A minibinder against a fimbrial protein from Xanthomonadaceae

The surface that the binder covered on this Xanthomonadaceae fimbrial protein was made of one face of a helix and, beside it, a short strand running into a loop. The binder, a helical protein of 92 residues, laid its second helix mainly along the target helix, while its third helix reached across to the strand and loop and its first helix met the loop. All structures and binding changes described here were predicted by a computational model, not observed in an experiment.

Target sequence: MFLTASVLIAMSGPADALQWFSGRVTSIEATYMPARIPFRLSEGNTACPIGKALNWANPSVDNNKAIYAALMTSLTTGKRINFVIEDNDVTCTGRFIYLED

Starting binder sequence: SDHVEEEFLEEIKKMSKKELKEFAAWLKKQIKLMKGAIKGNQKELKRLQKSGDKSKKALKEMKELKMQIKGTKNYLKDLKATYKAYMAQINS

Folding the sequences together gives this model.
């Protein structure tokens, strides 16, 4: 271990620090379309506890429409969503998201 | 309520008429789908209620259907408000 902060900063990468959780969609907010998709899951984690709004926001409207479809499927059928954020991201903005069959 | 955030109203003013019409058409399709999903879930809930089935599985299914109907109705309200905002901008 070396004592300079510059070495420690170089050894940590945000891509290695992801948090995963899953749940059923309980709410979706349409009033922010097409820019972003606030939604909630039946489960959460420490950074994003149950009841806190999760977000999907992609510059591509077509990507956002595809994610709306997945969230609507979970909302109406109870299928689970897997949601991935950067470690301790309190904005709860998704890096990856997918529907479980 | 039929609340649409002022920032998003400003964003849709920047969209082209083509983009507005395409997204409004997509919203209208989603509204139709959500109405159908509510109706289908309500029909299934009524079937289970009339069956008299009190098994743990049936009670869980009924609870899940009630949650899905409630969430879908709330989402449908937001979809309609968003659609109205898009149509107002298209017609302005």
């Amino acid at each position: 271990m070396f004592l300079t902060a510059s070495v420690l900063i170089a050894m940590s990468g945000p891509a290695d620090a992801l948090q995963w959780f899953s749940g059923r969609v309980t709410s979706i907010e349409a009033t922010y379309m097409p820019a972003r998709i606030p939604f909630r899951l039946s489960e959460g984690n420490t950074a994003c506890p149950i009841g806190k709004a999760l977000n999907w926001a992609n510059p591509s409207v077509d990507n956002n429409k595809a994610i709306y479809a997945a969230l609507m499927t979970s909302l109406t059928t109870g299928k689970r969503i897997n949601f991935v954020i950067e470690d301790n991201d309190v904005t709860c903005t998704g890096r990856f998201i997918y529907l479980e069959d | 309520s039929d609340h649409v955030e002022e920032e998003f109203l400003e964003e849709i003013k920047k969209m082209s008429k083509k983009e507005l019409k395409e997204f409004a058409a997509w919203l209208k399709k989603q509204i139709k789908l959500m109405k159908g999903a509510i109706k289908g879930n309500q029909k299934e809930l009524k079937r289970l209620q009339k069956s008299g089935d009190k098994s743990k599985k049936a009670l869980k299914e009924m609870k899940e259907l009630k949650m899905q109907i409630k969430g879908t109705k709330n989402y449908l309200k937001d979809l309609k408000a968003t659609y109205k905002a898009y149509m107002a901008q298209i017609n302005s």

Each variant was made from the reference, meaning the best design up to that point, and was compared with it. The starting binder was the first reference.

With F8->E/F23->V, the binder was predicted to bind the target less tightly. Binder F8 had rested against target T31 and Y32, and binder F23 had bridged the target's loop, at M33 and P34, and its helix, at V61 and K65. The variant could not be placed reliably on the target. A valine is probably too short to span that gap, and a glutamate brings charge where there was a ring, but the two effects could not be separated.

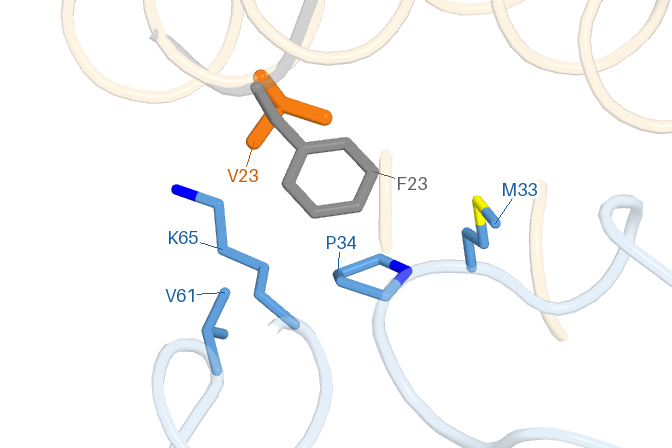
F23->V laid onto the reference pose near target M33, P34, V61 and K65, with the old side chain in gray, the new one in orange and target residues in blue. Dashes in these pictures mark polar contacts in a single prediction; only those that persist from model to model count as bonds in the text.

When L79->R was tried, modelled binding dropped sharply. Binder L79, in the third helix, had lain against A30 and M33 of the target loop. No dependable arrangement emerged for the variant, presumably because a long, charged side chain would lose water in this nonpolar spot without finding a partner.

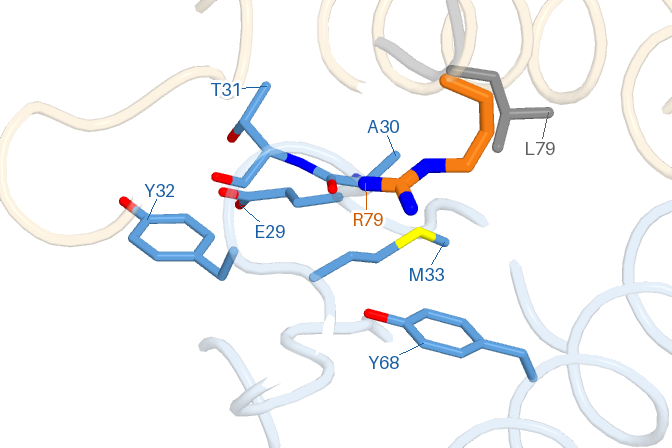
L79->R laid onto the reference pose, with target E29 through M33 and Y68.

Modelling suggested that, upon L79->F/Y86->K, the binder lost much of its affinity. Binder L79 had fitted against target A30 and M33, whereas binder Y86, further along the same helix, had only grazed target M33 and P34. The new contacts were uncertain. A rigid ring may have been too bulky for the leucine's place, although the added lysine could also have contributed.

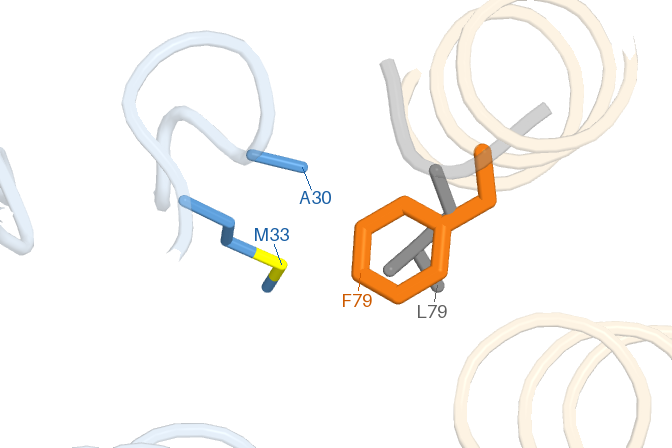
L79->F laid onto the reference pose, with target A30 and M33.

Under A37->E, interaction with the target was predicted to be strongly disfavoured. Binder A37, in the second helix, had set its methyl group against target T76, and the variant had no well-defined binding position. An alanine contact implies a close approach, which probably left no room for a larger, charged group.

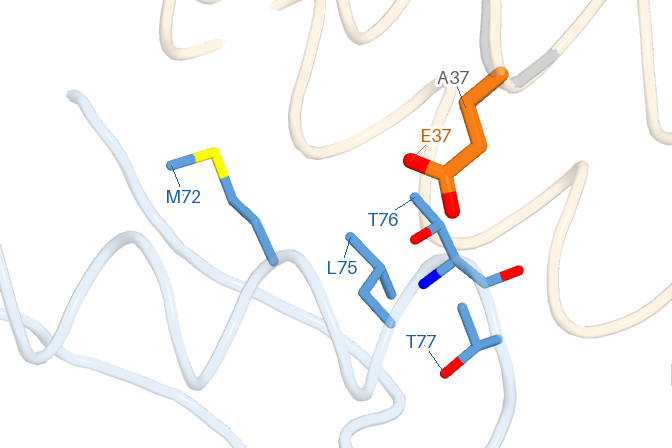
A37->E laid onto the reference pose, with target M72, L75, T76 and T77.

For G71->M, the direction of computed binding was steeply downward. Binder G71, in the third helix, had made only glancing contact with target T26 and L75. Such a site can look like a space to fill, yet the methionine variant gave no trustworthy complex. The absence of a side chain may have been what let the helix lie so near the target.

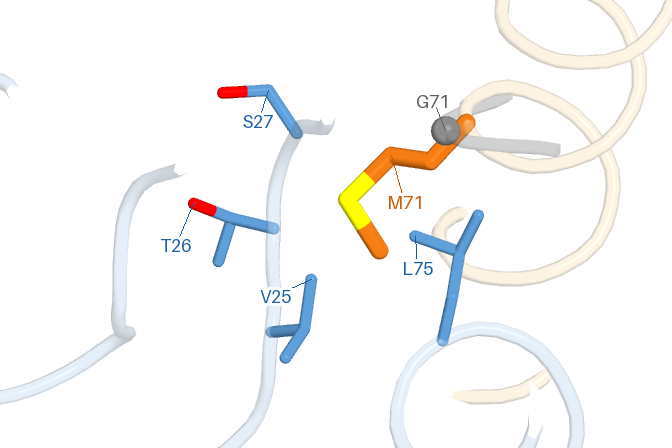
G71->M with target V25, T26, S27 and L75.

According to the structural model, Q30->I greatly decreased binding. Binder Q30, in the second helix, had leaned on target M72, and the isoleucine's contacts could not be established. A nonpolar residue would seem to suit a methionine neighbour, so the old contact did not explain the loss. Branching close to the backbone was one possible cause.

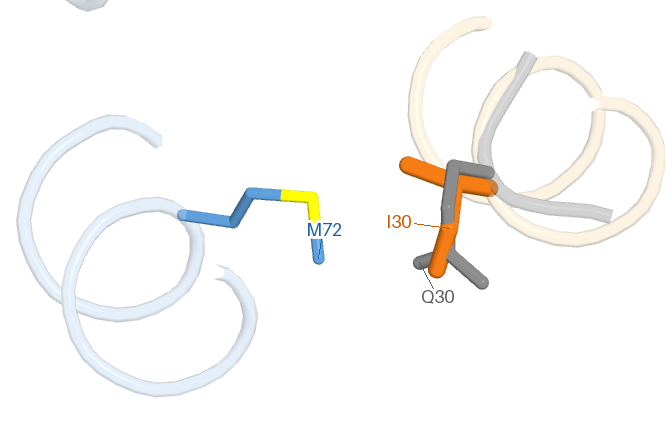
Q30->I with target M72.

With T82->Y, the binder appeared in the model to bind far less tightly. Binder T82, in the third helix, had formed a hydrogen bond to the backbone of target A30 and touched target M33. The variant's placement was unresolved. Tyrosine also carries a hydroxyl, but at the far end of a ring, so it probably overshot the backbone partner and crowded the loop.

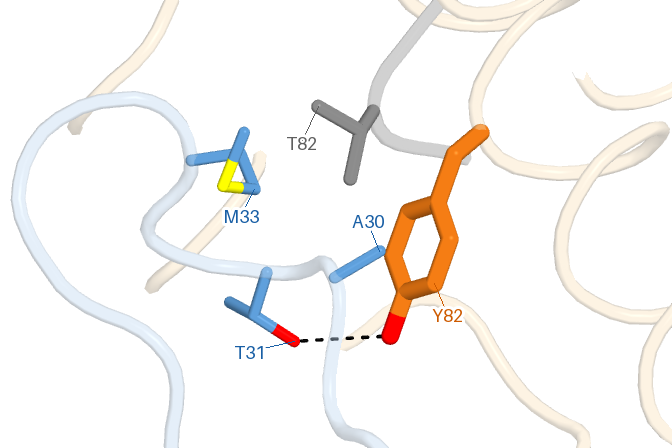
T82->Y with target A30, T31 and M33.

When Y75->Q was tried, predicted binding fell. Binder Y75, in the third helix, had sat in the middle of the site among target I28, A30, M33, M72 and L75. Although the variant gave no reliable geometry, these neighbours are all nonpolar, and an amide would probably have been poorly satisfied among them.

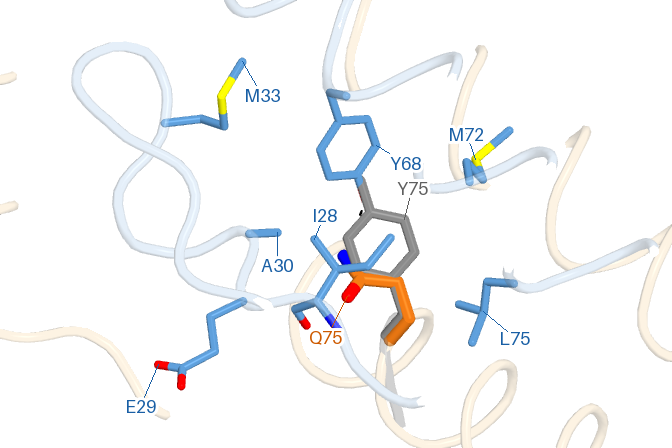
Y75->Q with target residues including I28, A30, M33, M72 and L75.

Modelling suggested that, upon W26->F, the binder lost affinity. Binder W26, in the second helix, had covered target M33, K65 and Y68, linking loop to helix. Where the phenylalanine would sit remained unclear. Aromatic character alone seemed insufficient, perhaps because the smaller ring could not cover the same surface. None of the substitutions so far was carried forward.

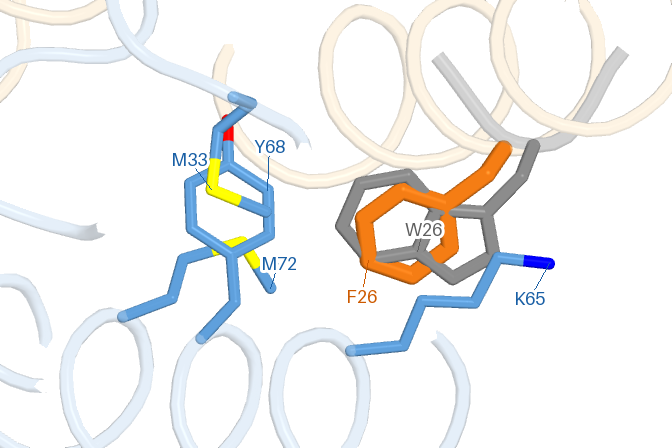
W26->F with target M33, K65, Y68 and M72.

Under Y75->L, interaction with the target was predicted to be strongly favoured, and this variant became the reference. The binder's new leucine kept the contacts with target I28, M72 and L75 and gave up those with A30 and M33. Elsewhere, binder F8 lost touch with target Y32, binder F23 with target V61, and binder L27 with target M33. The gain therefore did not come from added contacts. Taken with the glutamine result, it suggested that this hollow preferred a compact nonpolar side chain, and that tyrosine had been too large or had buried its hydroxyl at a cost.

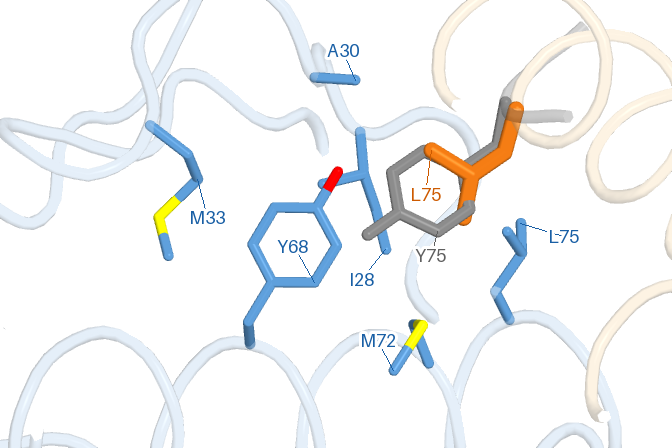
Y75->L with target I28, A30, M33, Y68, M72 and L75.

For E11->K/M15->W, computed binding moved sharply downward, and the pair was set aside. Binder E11, in the first helix, had had no consistent contact with the target, while binder M15, in the following loop, had rested on target P34. The variant could not be positioned with confidence. Tryptophan may have crowded the proline, or the charge reversal may have disturbed the lysine-rich binder itself; neither substitution was examined alone.

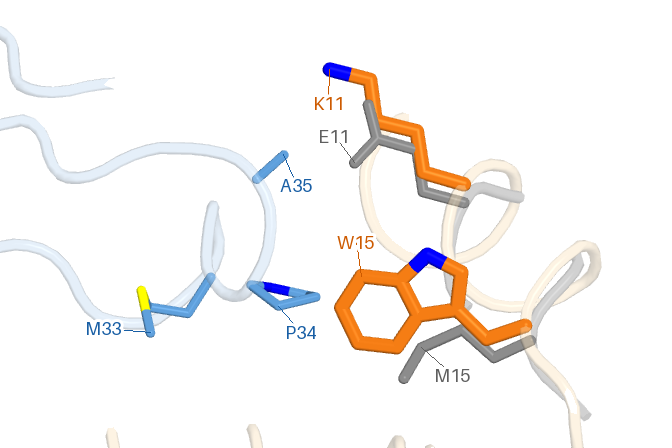
E11->K/M15->W laid onto the reference pose, with target M33, P34 and A35.

According to the structural model, E5->P/F8->Q greatly increased binding, and both substitutions joined Y75->L in the reference. Binder E5, in the loop before the first helix, had made no lasting contact, whereas the proline lay against target Y32. Binder F8 had by then touched only target T31; the glutamine met target Y32 and formed a hydrogen bond to the backbone of target M33. Binder Q30 and L75 both lost contact with target M72. Proline rings pair well with aromatic side chains, and an amide can satisfy exposed loop backbone, so either substitution or both could have produced the gain.

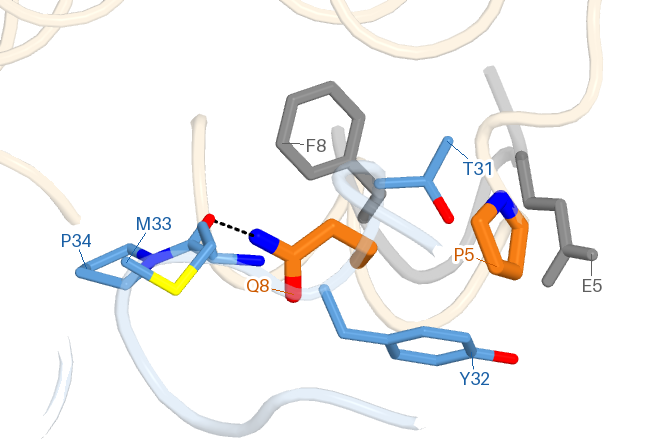
E5->P/F8->Q with target T31, Y32, M33 and P34.

With D78->L, the binder was predicted to bind about as tightly as the reference, and the aspartate was kept. Binder D78, in the third helix, had touched target A30 and T31 and was hydrogen-bonded to the A30 backbone. Leucine instead lay against target E29 and T31, and binder Y86 lost a hydrogen bond to the backbone of target M33. The new packing may have roughly offset the lost polar contacts.

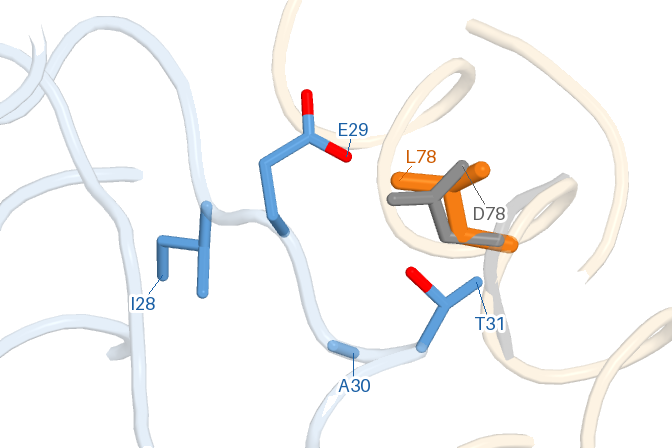
D78->L with target I28, E29, A30 and T31.

When Y86->I was tried, modelled binding held about steady, and the reference was unchanged. Binder Y86 had bonded to the backbone of target M33, while the isoleucine found no regular partner. Meanwhile binder D78 gained a contact with target E29, and binder T82 regained its hydrogen bond to the backbone of target A30. The tyrosine seemed dispensable here, possibly because its neighbours along the helix compensated.

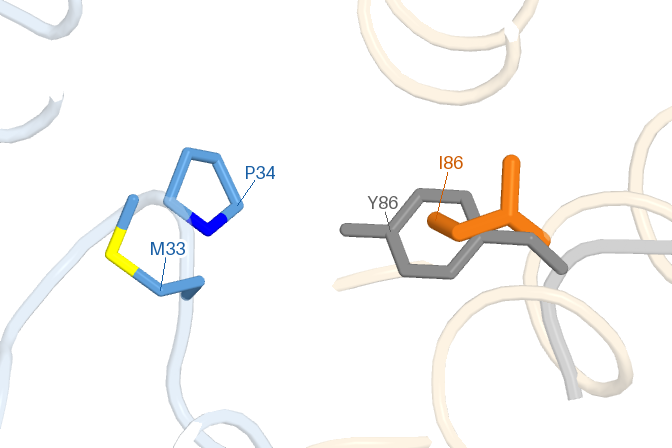
Y86->I with target M33 and P34.

Modelling suggested that, upon T82->N, the binder gained affinity, and the substitution was carried forward. In the reference, binder T82 had only brushed target A30 and T31. Asparagine formed hydrogen bonds to the backbone of target A30 and M33 and rested against T31. Its amide reaches slightly further than a threonine hydroxyl and has separate donor and acceptor groups, which probably let it bridge the loop without the bulk that tyrosine had brought.

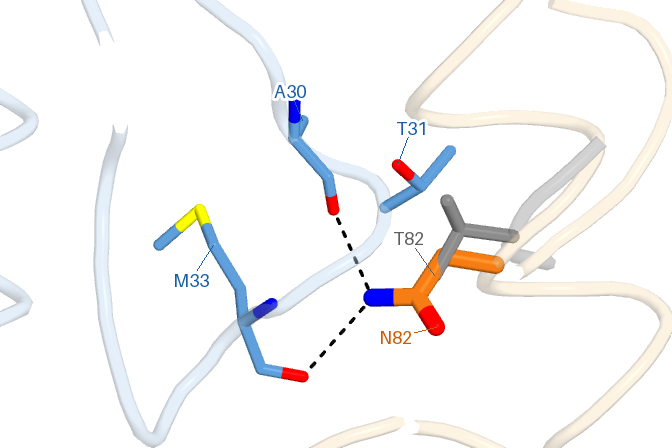
T82->N with target A30, T31 and M33.

Under Q68->R, the predicted interaction was essentially unaffected, and the glutamine stayed. Binder Q68, in the third helix, had lain against T76 and T77 at the end of the target helix. Arginine kept the T77 contact and formed hydrogen bonds to the backbone of both residues, but binder T72 lost its contact with target T76. That loss, or the cost of ordering and desolvating a long charged side chain, may have cancelled the benefit.

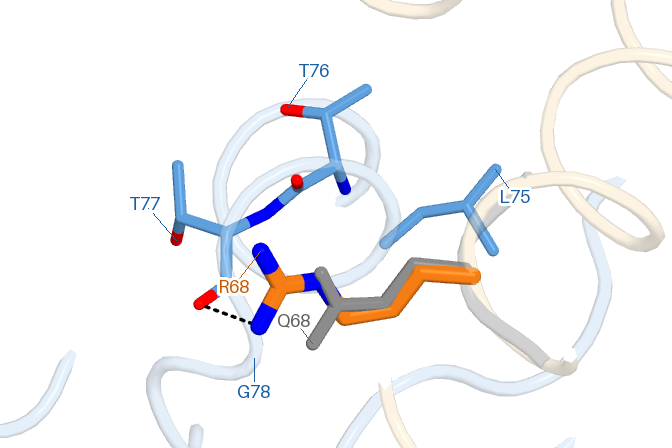
Q68->R with target L75, T76, T77 and G78.

The best design of the series carried E5->P/F8->Q/Y75->L/T82->N. It was predicted to bind far better than the starting binder, and its interface was modelled with confidence.

Final binder sequence: SDHVPEEQLEEIKKMSKKELKEFAAWLKKQIKLMKGAIKGNQKELKRLQKSGDKSKKALKEMKELKMQIKGTKNLLKDLKANYKAYMAQINS

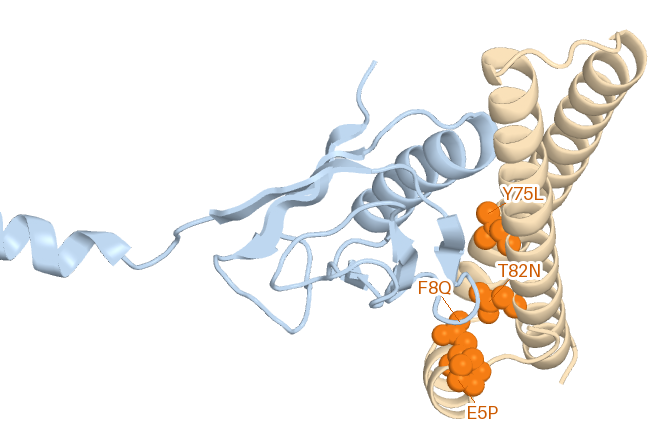
The whole final complex, with the target in pale blue, the binder in pale orange and the side chains of E5->P/F8->Q/Y75->L/T82->N as orange spheres.

Taken together, the predictions favoured a closely fitted nonpolar centre. Binder F23 and W26 spanned the gap between the target's loop and helix around M33 and K65, and at position 26 tryptophan did better than phenylalanine. At binder position 75, which finally faced target I28, Y68 and L75, leucine did much better than tyrosine, while glutamine did worse than tyrosine. Binder L79 stayed against target A30, and binder M34, never varied, covered target M72 and T76.

Along the target loop from A30 to M33, the predictions favoured neutral amides able to reach the backbone. The clearest case was binder N82, while binder Q8 was favoured as a pair with P5, which lay on target T31 and Y32. Binder positions 68, 78 and 86 each tolerated a quite different side chain. Salt bridges from binder E7 to target R36 and from binder E64 to target R24 appeared in the final model, but their contribution was untested.

The predictions argued against enlarging binder A37 or G71, where the two proteins probably came close, and against arginine at binder position 79, isoleucine at 30 and tyrosine at 82. Variants with larger rings at binder positions 15 and 79 also fared badly, though each carried a second substitution. On this surface, the modelled preference was for side chains matched to the available space, nonpolar in the centre and hydrogen-bonding along the loop backbone.